# A helical minibinder against the antitoxin HigA

The target was HigA, the antitoxin of a HigAB toxin-antitoxin module from Chitinophagaceae.

Target sequence: MEHITSKKMYHETMAEIEAIMAKGSANLTPEDDEKLDRLSEAVEIWEAKHYPMPMKPDFKTVIYHVMITNGFNQTQLSEELRISKAYLSGLLKGSKNPNLDIVKSLHNRFHLDGNMLLDCV

Starting minibinder: MPISDELLLRQILYQLVRNSRRIERGEPVDADQIIRVRSAAEELFEQGRDHPELRQRVRDALAELIELLRQ

All structures and effects on binding were computed rather than measured, and reflect how a predictive model judged the interface.

## Charged side chains along the helices

Once Leu8Ala, Arg18His and Arg38Ala were made in the starting binder, which served as the reference, the predicted interaction was severely undermined. Leu8 had rested on target Met53, Arg18 had formed a salt bridge with target Glu44, and Arg38 had hydrogen-bonded to target His65. The design could not be placed reliably, leaving the cause unresolved.

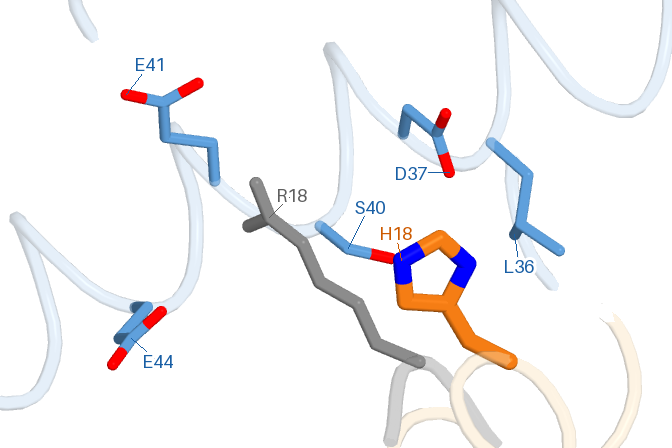
Arg18His beside target Asp37, Ser40 and Glu44, with the old side chain gray, the new one orange and target residues blue. Throughout, dashed lines are the polar contacts of just the one model drawn; the description keeps to bonds found in a majority of the models.

Scoring of Ile12Thr, Asp32Asn and Arg57Met placed the design below the reference in predicted affinity. Asn32, on the second helix, kept the hydrogen bond to the backbone of target Asp113 while removing a like charge, and Thr12 only grazed target Met53. Met57, on the third helix, could not replace arginine's salt bridge to target Glu18, a plausible cost.

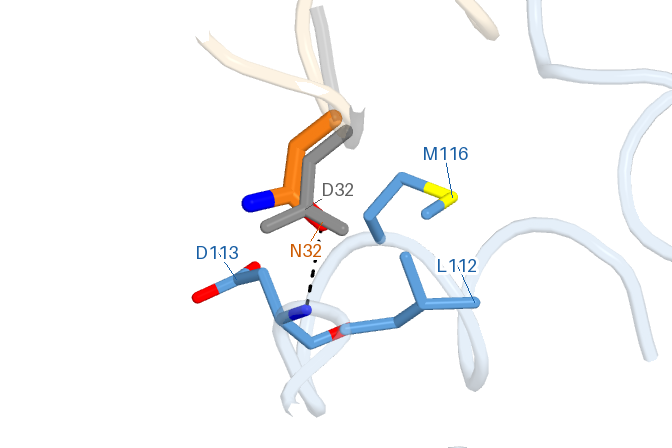
Asp32Asn beside target Leu112, Asp113 and Met116.

## The surface around target Met21 and Leu36

Modeling suggested that, upon Met1Ser, Arg21Gln and Ile66Thr, the binder gained affinity, and this design became the reference. Ser1 made no steady contact, while Thr66 settled against target Ile68, which isoleucine had only brushed. Gln21, on the first helix, stayed on target Leu36 but gave up the salt bridge to target Asp33. These contacts did not readily explain the gain.

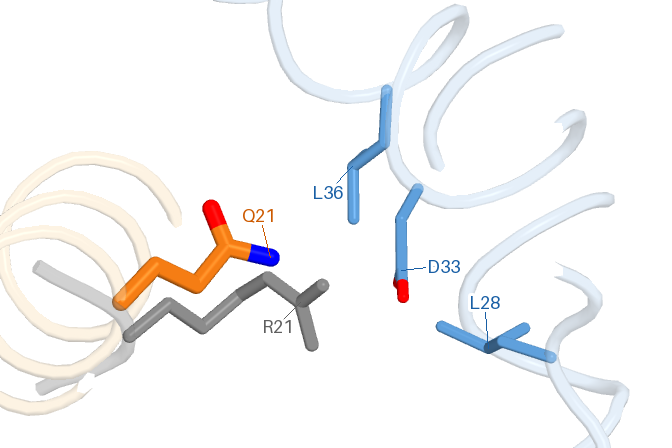
Arg21Gln beside target Leu28, Asp33 and Leu36.

The design with Val17Phe, Gln21Arg and Gln33His showed a further predicted gain and became the reference. Where valine had skimmed target Met21, Phe17 spread across target Met21, Ser25, Leu28 and Leu36, a mostly nonpolar patch well suited to an aromatic ring. The restored Arg21 paired with target Asp33 and hydrogen-bonded to target Ser25, while His33 lightly met target Met55. Both first-helix substitutions may have contributed.

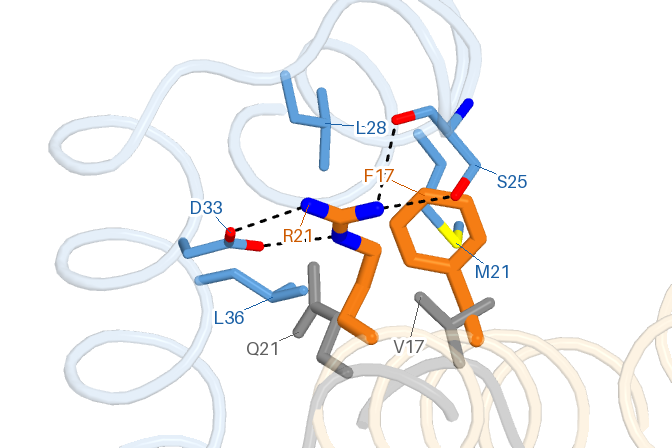
Gln21Arg and Val17Phe beside target Met21, Ser25, Leu28, Asp33 and Leu36.

## The first helix, from target Tyr51 to Ser25

With Gln11Met, Glu27Lys and Ala40Trp in place, the predicted interaction was preserved, and the reference stood. Met11 traded hydrogen bonds to target Glu47 and the Tyr51 backbone for packing against those residues. Lys27 removed a like charge near target Asp37, and Trp40 reached target Met53 and Pro54 as binder Leu8 left them. Gains and losses may have cancelled.

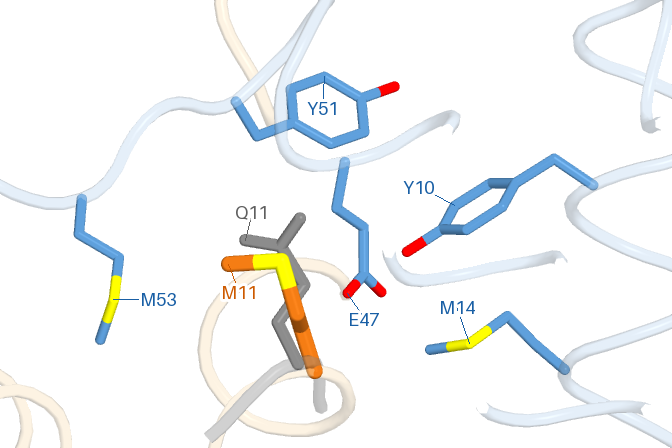
Gln11Met beside target Glu47, Tyr51 and Met53.

Leu7Val, Phe17Val and Arg57Ile together ranked below the reference in predicted affinity. The shorter Val7 no longer reached target Tyr10 and Tyr51, Val17 retained only target Met21, and Ile57 lacked the salt bridge to target Glu18. The result was consistent with a need for bulk at position 17, although every substitution removed something.

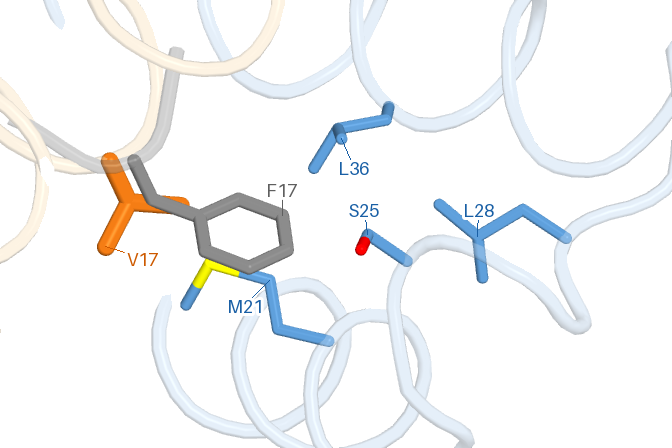
Phe17Val beside target Met21, Ser25, Leu28 and Leu36.

Modeling indicated that the binder lost affinity upon Arg10Leu, Gln15Thr and Ile34Leu. Leu10 exchanged a salt bridge with target Glu18 for a glancing contact with target Met14. Thr15 lost glutamine's hydrogen bond to target Glu44, and Leu34 lost a faint contact with target His65. Removing long polar side chains opposite glutamates was a plausible cause.

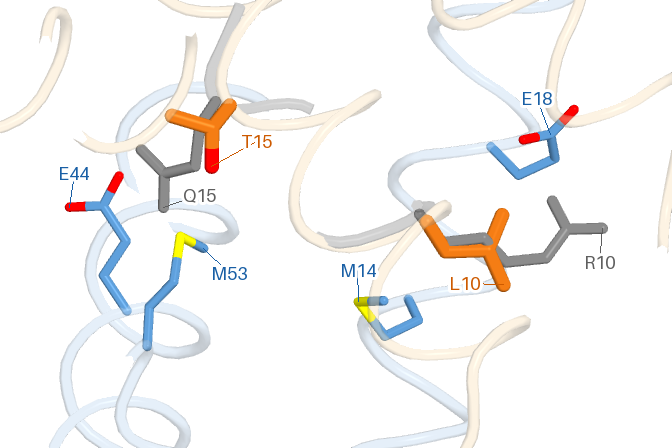
Arg10Leu and Gln15Thr beside target Met14, Glu18 and Glu44.

For Leu7Phe, Asp32Val and Glu46Met, the prediction was a loss in affinity. Phe7 met the same target residues as leucine, Tyr10 and Tyr51, so its ring found no new partner. Val32 stayed against target Asp113 and Met116, and Met46 made no steady contact. Binder Leu8 and Gln11 each lost a contact, but no single cause emerged.

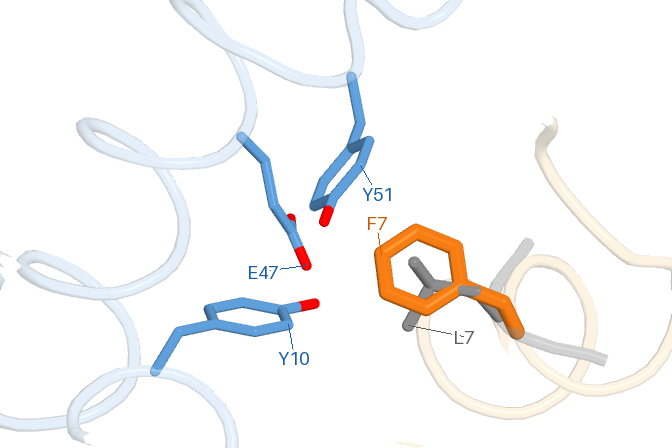
Leu7Phe beside target Tyr10 and Tyr51.

Once Tyr14Ala, Arg18His and Arg21Gln were introduced, the modelled interaction was weakened. Tyr14 had lain across target Met14, Ile17, Met21, Ser40 and Val43 and hydrogen-bonded to Glu47, and alanine kept none of this. His18 lost the salt bridges to target Asp37, Glu41 and Glu44, and Gln21 lost its links to target Ser25 and Asp33. The missing ring probably mattered, but its effect was not isolated.

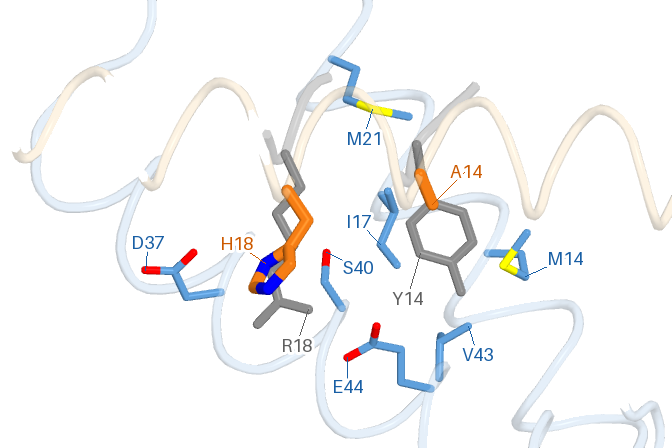
Tyr14Ala and Arg18His beside target Met14, Ile17, Met21, Asp37, Val43 and Glu44.

Scoring put Leu7Met, Glu24Leu and Arg70Asp level with the reference in predicted affinity, and they were not kept. Met7 held target Tyr51 but not Tyr10, and Leu24 replaced a hydrogen bond to target Ser25 with packing. Asp70, like arginine, merely brushed target Ile68. These peripheral positions appeared tolerant.

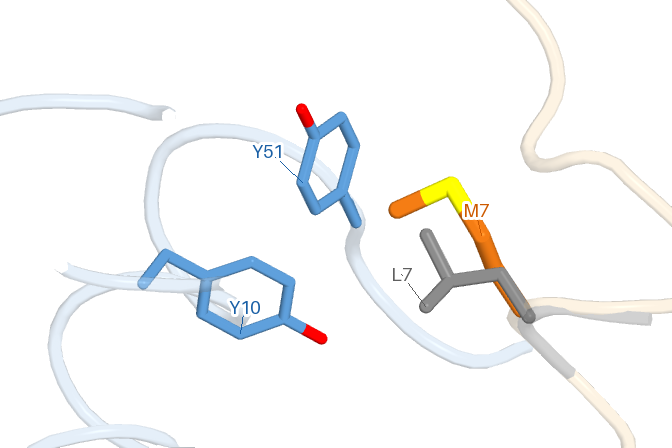
Leu7Met beside target Tyr10 and Tyr51.

## Around target Glu47 and the Met55 loop

Upon Gln11Met, Ala31Pro and Arg38Ala, the binder was predicted to gain affinity, and this design became the reference. Met11 lay against target Glu47 without glutamine's hydrogen bonds. Pro31 and Ala38 made only light contacts, with target His65 and Leu112 and with target Thr61, respectively. Elsewhere, binder Val37 and Ala40 closed onto target Met55. Proline near the start of the second helix may have steadied it, though the credit could not be divided.

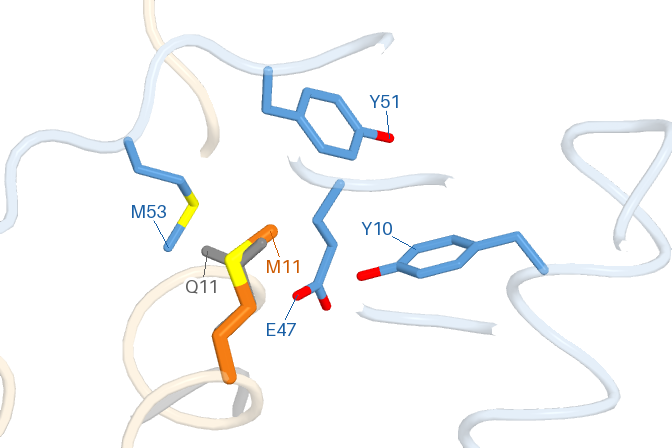
Gln11Met beside target Glu47, Tyr51 and Met53.

The design carrying Ala40Trp, Arg57Met and Leu62Ala showed a large predicted loss in affinity. Trp40 lay on target Met53 and Pro54 instead of Met55, which binder Val37 also left, and Met57 dropped the salt bridge to target Glu18. Leu62 had made no steady target contact and may have supported the binder's own fold. Since Trp40 had been tolerated earlier, any harm from it presumably depended on context.

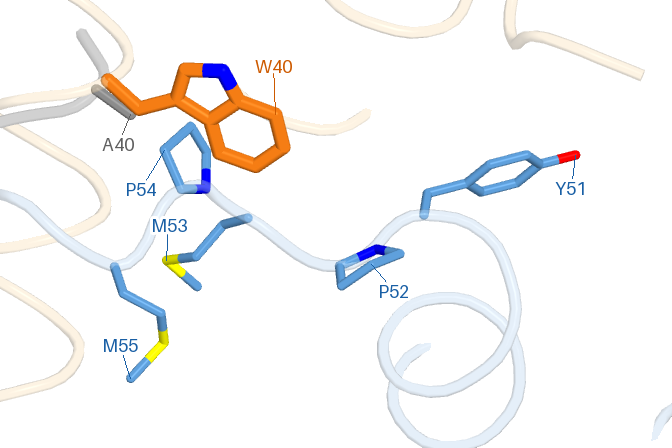
Ala40Trp beside target Met53, Pro54 and Met55.

## The acidic stretch from target Asp33 to Glu44

With Arg18His, Glu24Ala and Ala40Trp made, the predicted interaction was greatly weakened. His18 touched target Asp37 and Ser40 but formed no salt bridges, as expected of a shorter, mostly neutral side chain. Ala24 lost the hydrogen bond to target Ser25, and Trp40 again lay on target Met53 and Pro54. Binder Tyr14 shifted from target Ser40, Val43 and Glu44 toward Glu18.

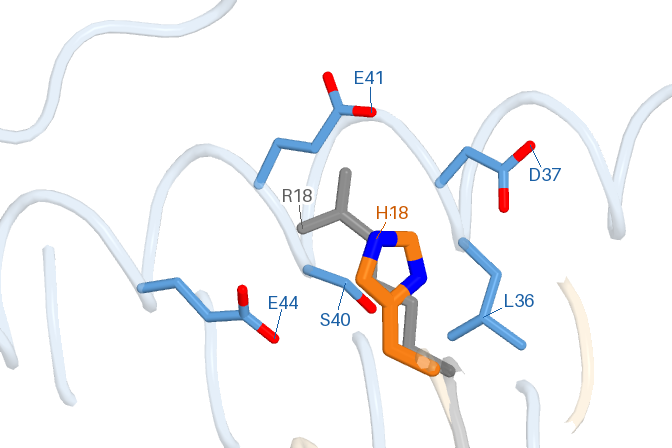
Arg18His beside target Asp37, Ser40, Glu41 and Glu44.

Leu13Ala, Arg18His and Arg21Gln scored far below the reference in predicted affinity, and no dependable binding arrangement emerged. Leu13 had covered target Met21, while the arginines had paired with target Asp33, Asp37, Glu41 and Glu44. Stripping nonpolar and ionic contacts together probably left the first helix too little hold.

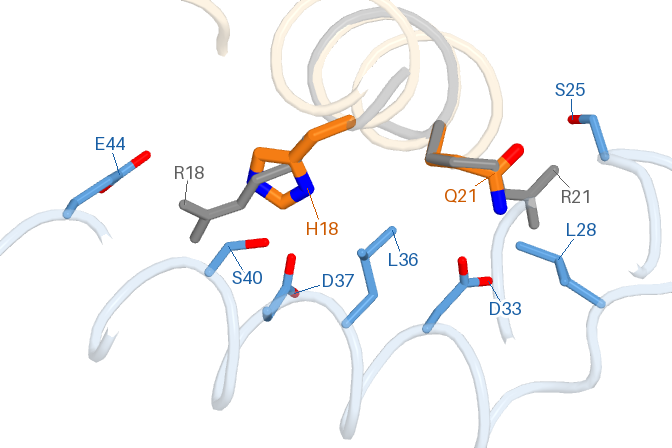
Arg18His and Arg21Gln, laid onto the reference pose, beside target Ser25, Asp33, Asp37 and Glu44.

Modeling suggested that, upon Leu8Ala, Gln15Ala and Arg18His, the binder retained its affinity, and the reference was unchanged. Leu8 and Gln15 had made only marginal contacts, so the alanines gave up little. His18 hydrogen-bonded to target Asp37 and lay against Leu36 and Ser40, perhaps offsetting the lost salt bridges. Binder Tyr14 shifted toward target Glu18 here too, so neither that shift nor histidine alone seemed to explain the earlier losses.

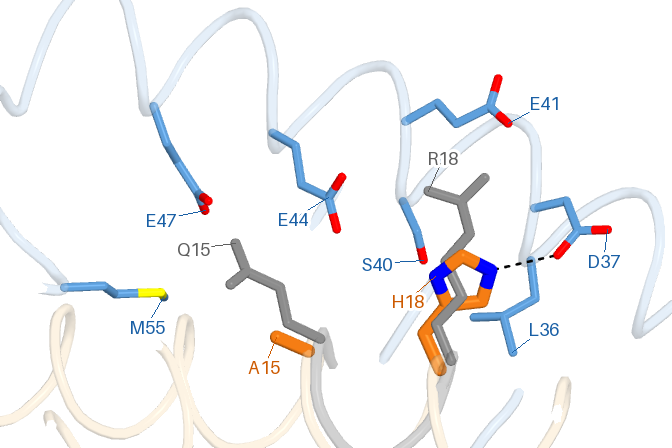
Arg18His and Gln15Ala beside target Leu36, Asp37, Ser40, Glu44 and Glu47.

Arg21Asn, Arg25Tyr and Asp32Leu together gave a large predicted loss in affinity, with no reliable placement on the target. Arg21 and Arg25 had formed salt bridges with target Asp33, and Arg25 also with Asp37, which neutral side chains could not reproduce. Asp32 had hydrogen-bonded to the backbone of target Asp113. Losing both neighboring positive charges was a likely contributor.

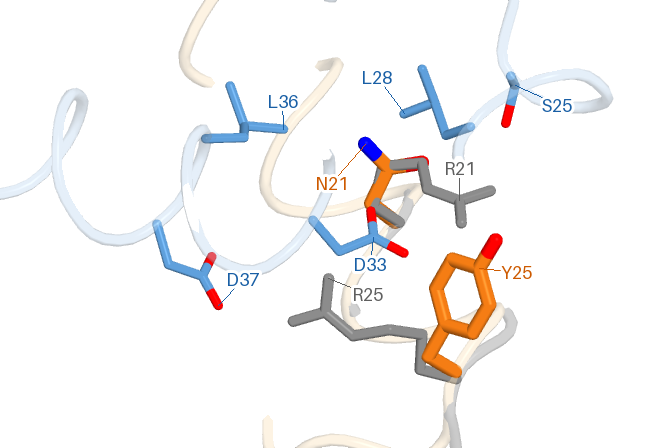
Arg21Asn and Arg25Tyr, laid onto the reference pose, beside target Ser25, Asp33 and Asp37.

## The interface as a whole

The best design carried Met1Ser, Gln11Met, Val17Phe, Ala31Pro, Gln33His, Arg38Ala and Ile66Thr, with Arg21 restored. Its interface was confidently modelled, and its predicted binding was far better than that of the starting binder.

Final sequence: SPISDELLLRMILYQLFRNSRRIERGEPVDPDHIIRVASAAEELFEQGRDHPELRQRVRDALAELTELLRQ

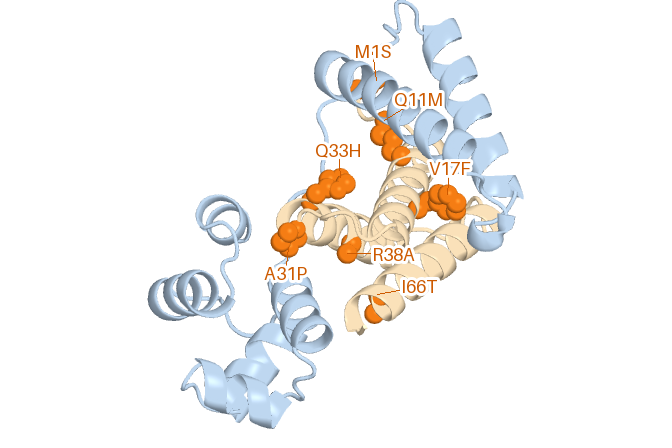
The final complex, with the target pale blue, the binder pale orange and side chains that differ from the start as orange spheres.

Although no substitution was tested alone, the predictions favored a first helix with aromatic rings at positions 14 and 17, supported by Leu13, covering the nonpolar surface around target Met21. They favored arginines at 21 and 25 facing target Asp33 and Asp37, and Arg57 facing target Glu18. Arg18 suited the acidic stretch, although histidine was tolerated in one setting.

On the second helix, the preferred design set Ile35 against target Val62, His65 and Met116, Arg36 against target Asp119, and the compact Val37 and Ala40 against target Met55. Every design that replaced Asp32 fared worse, despite its nearness to target Asp113. The predictions argued against shrinking the aromatic side chains, removing several arginines together and, less firmly, putting tryptophan at position 40.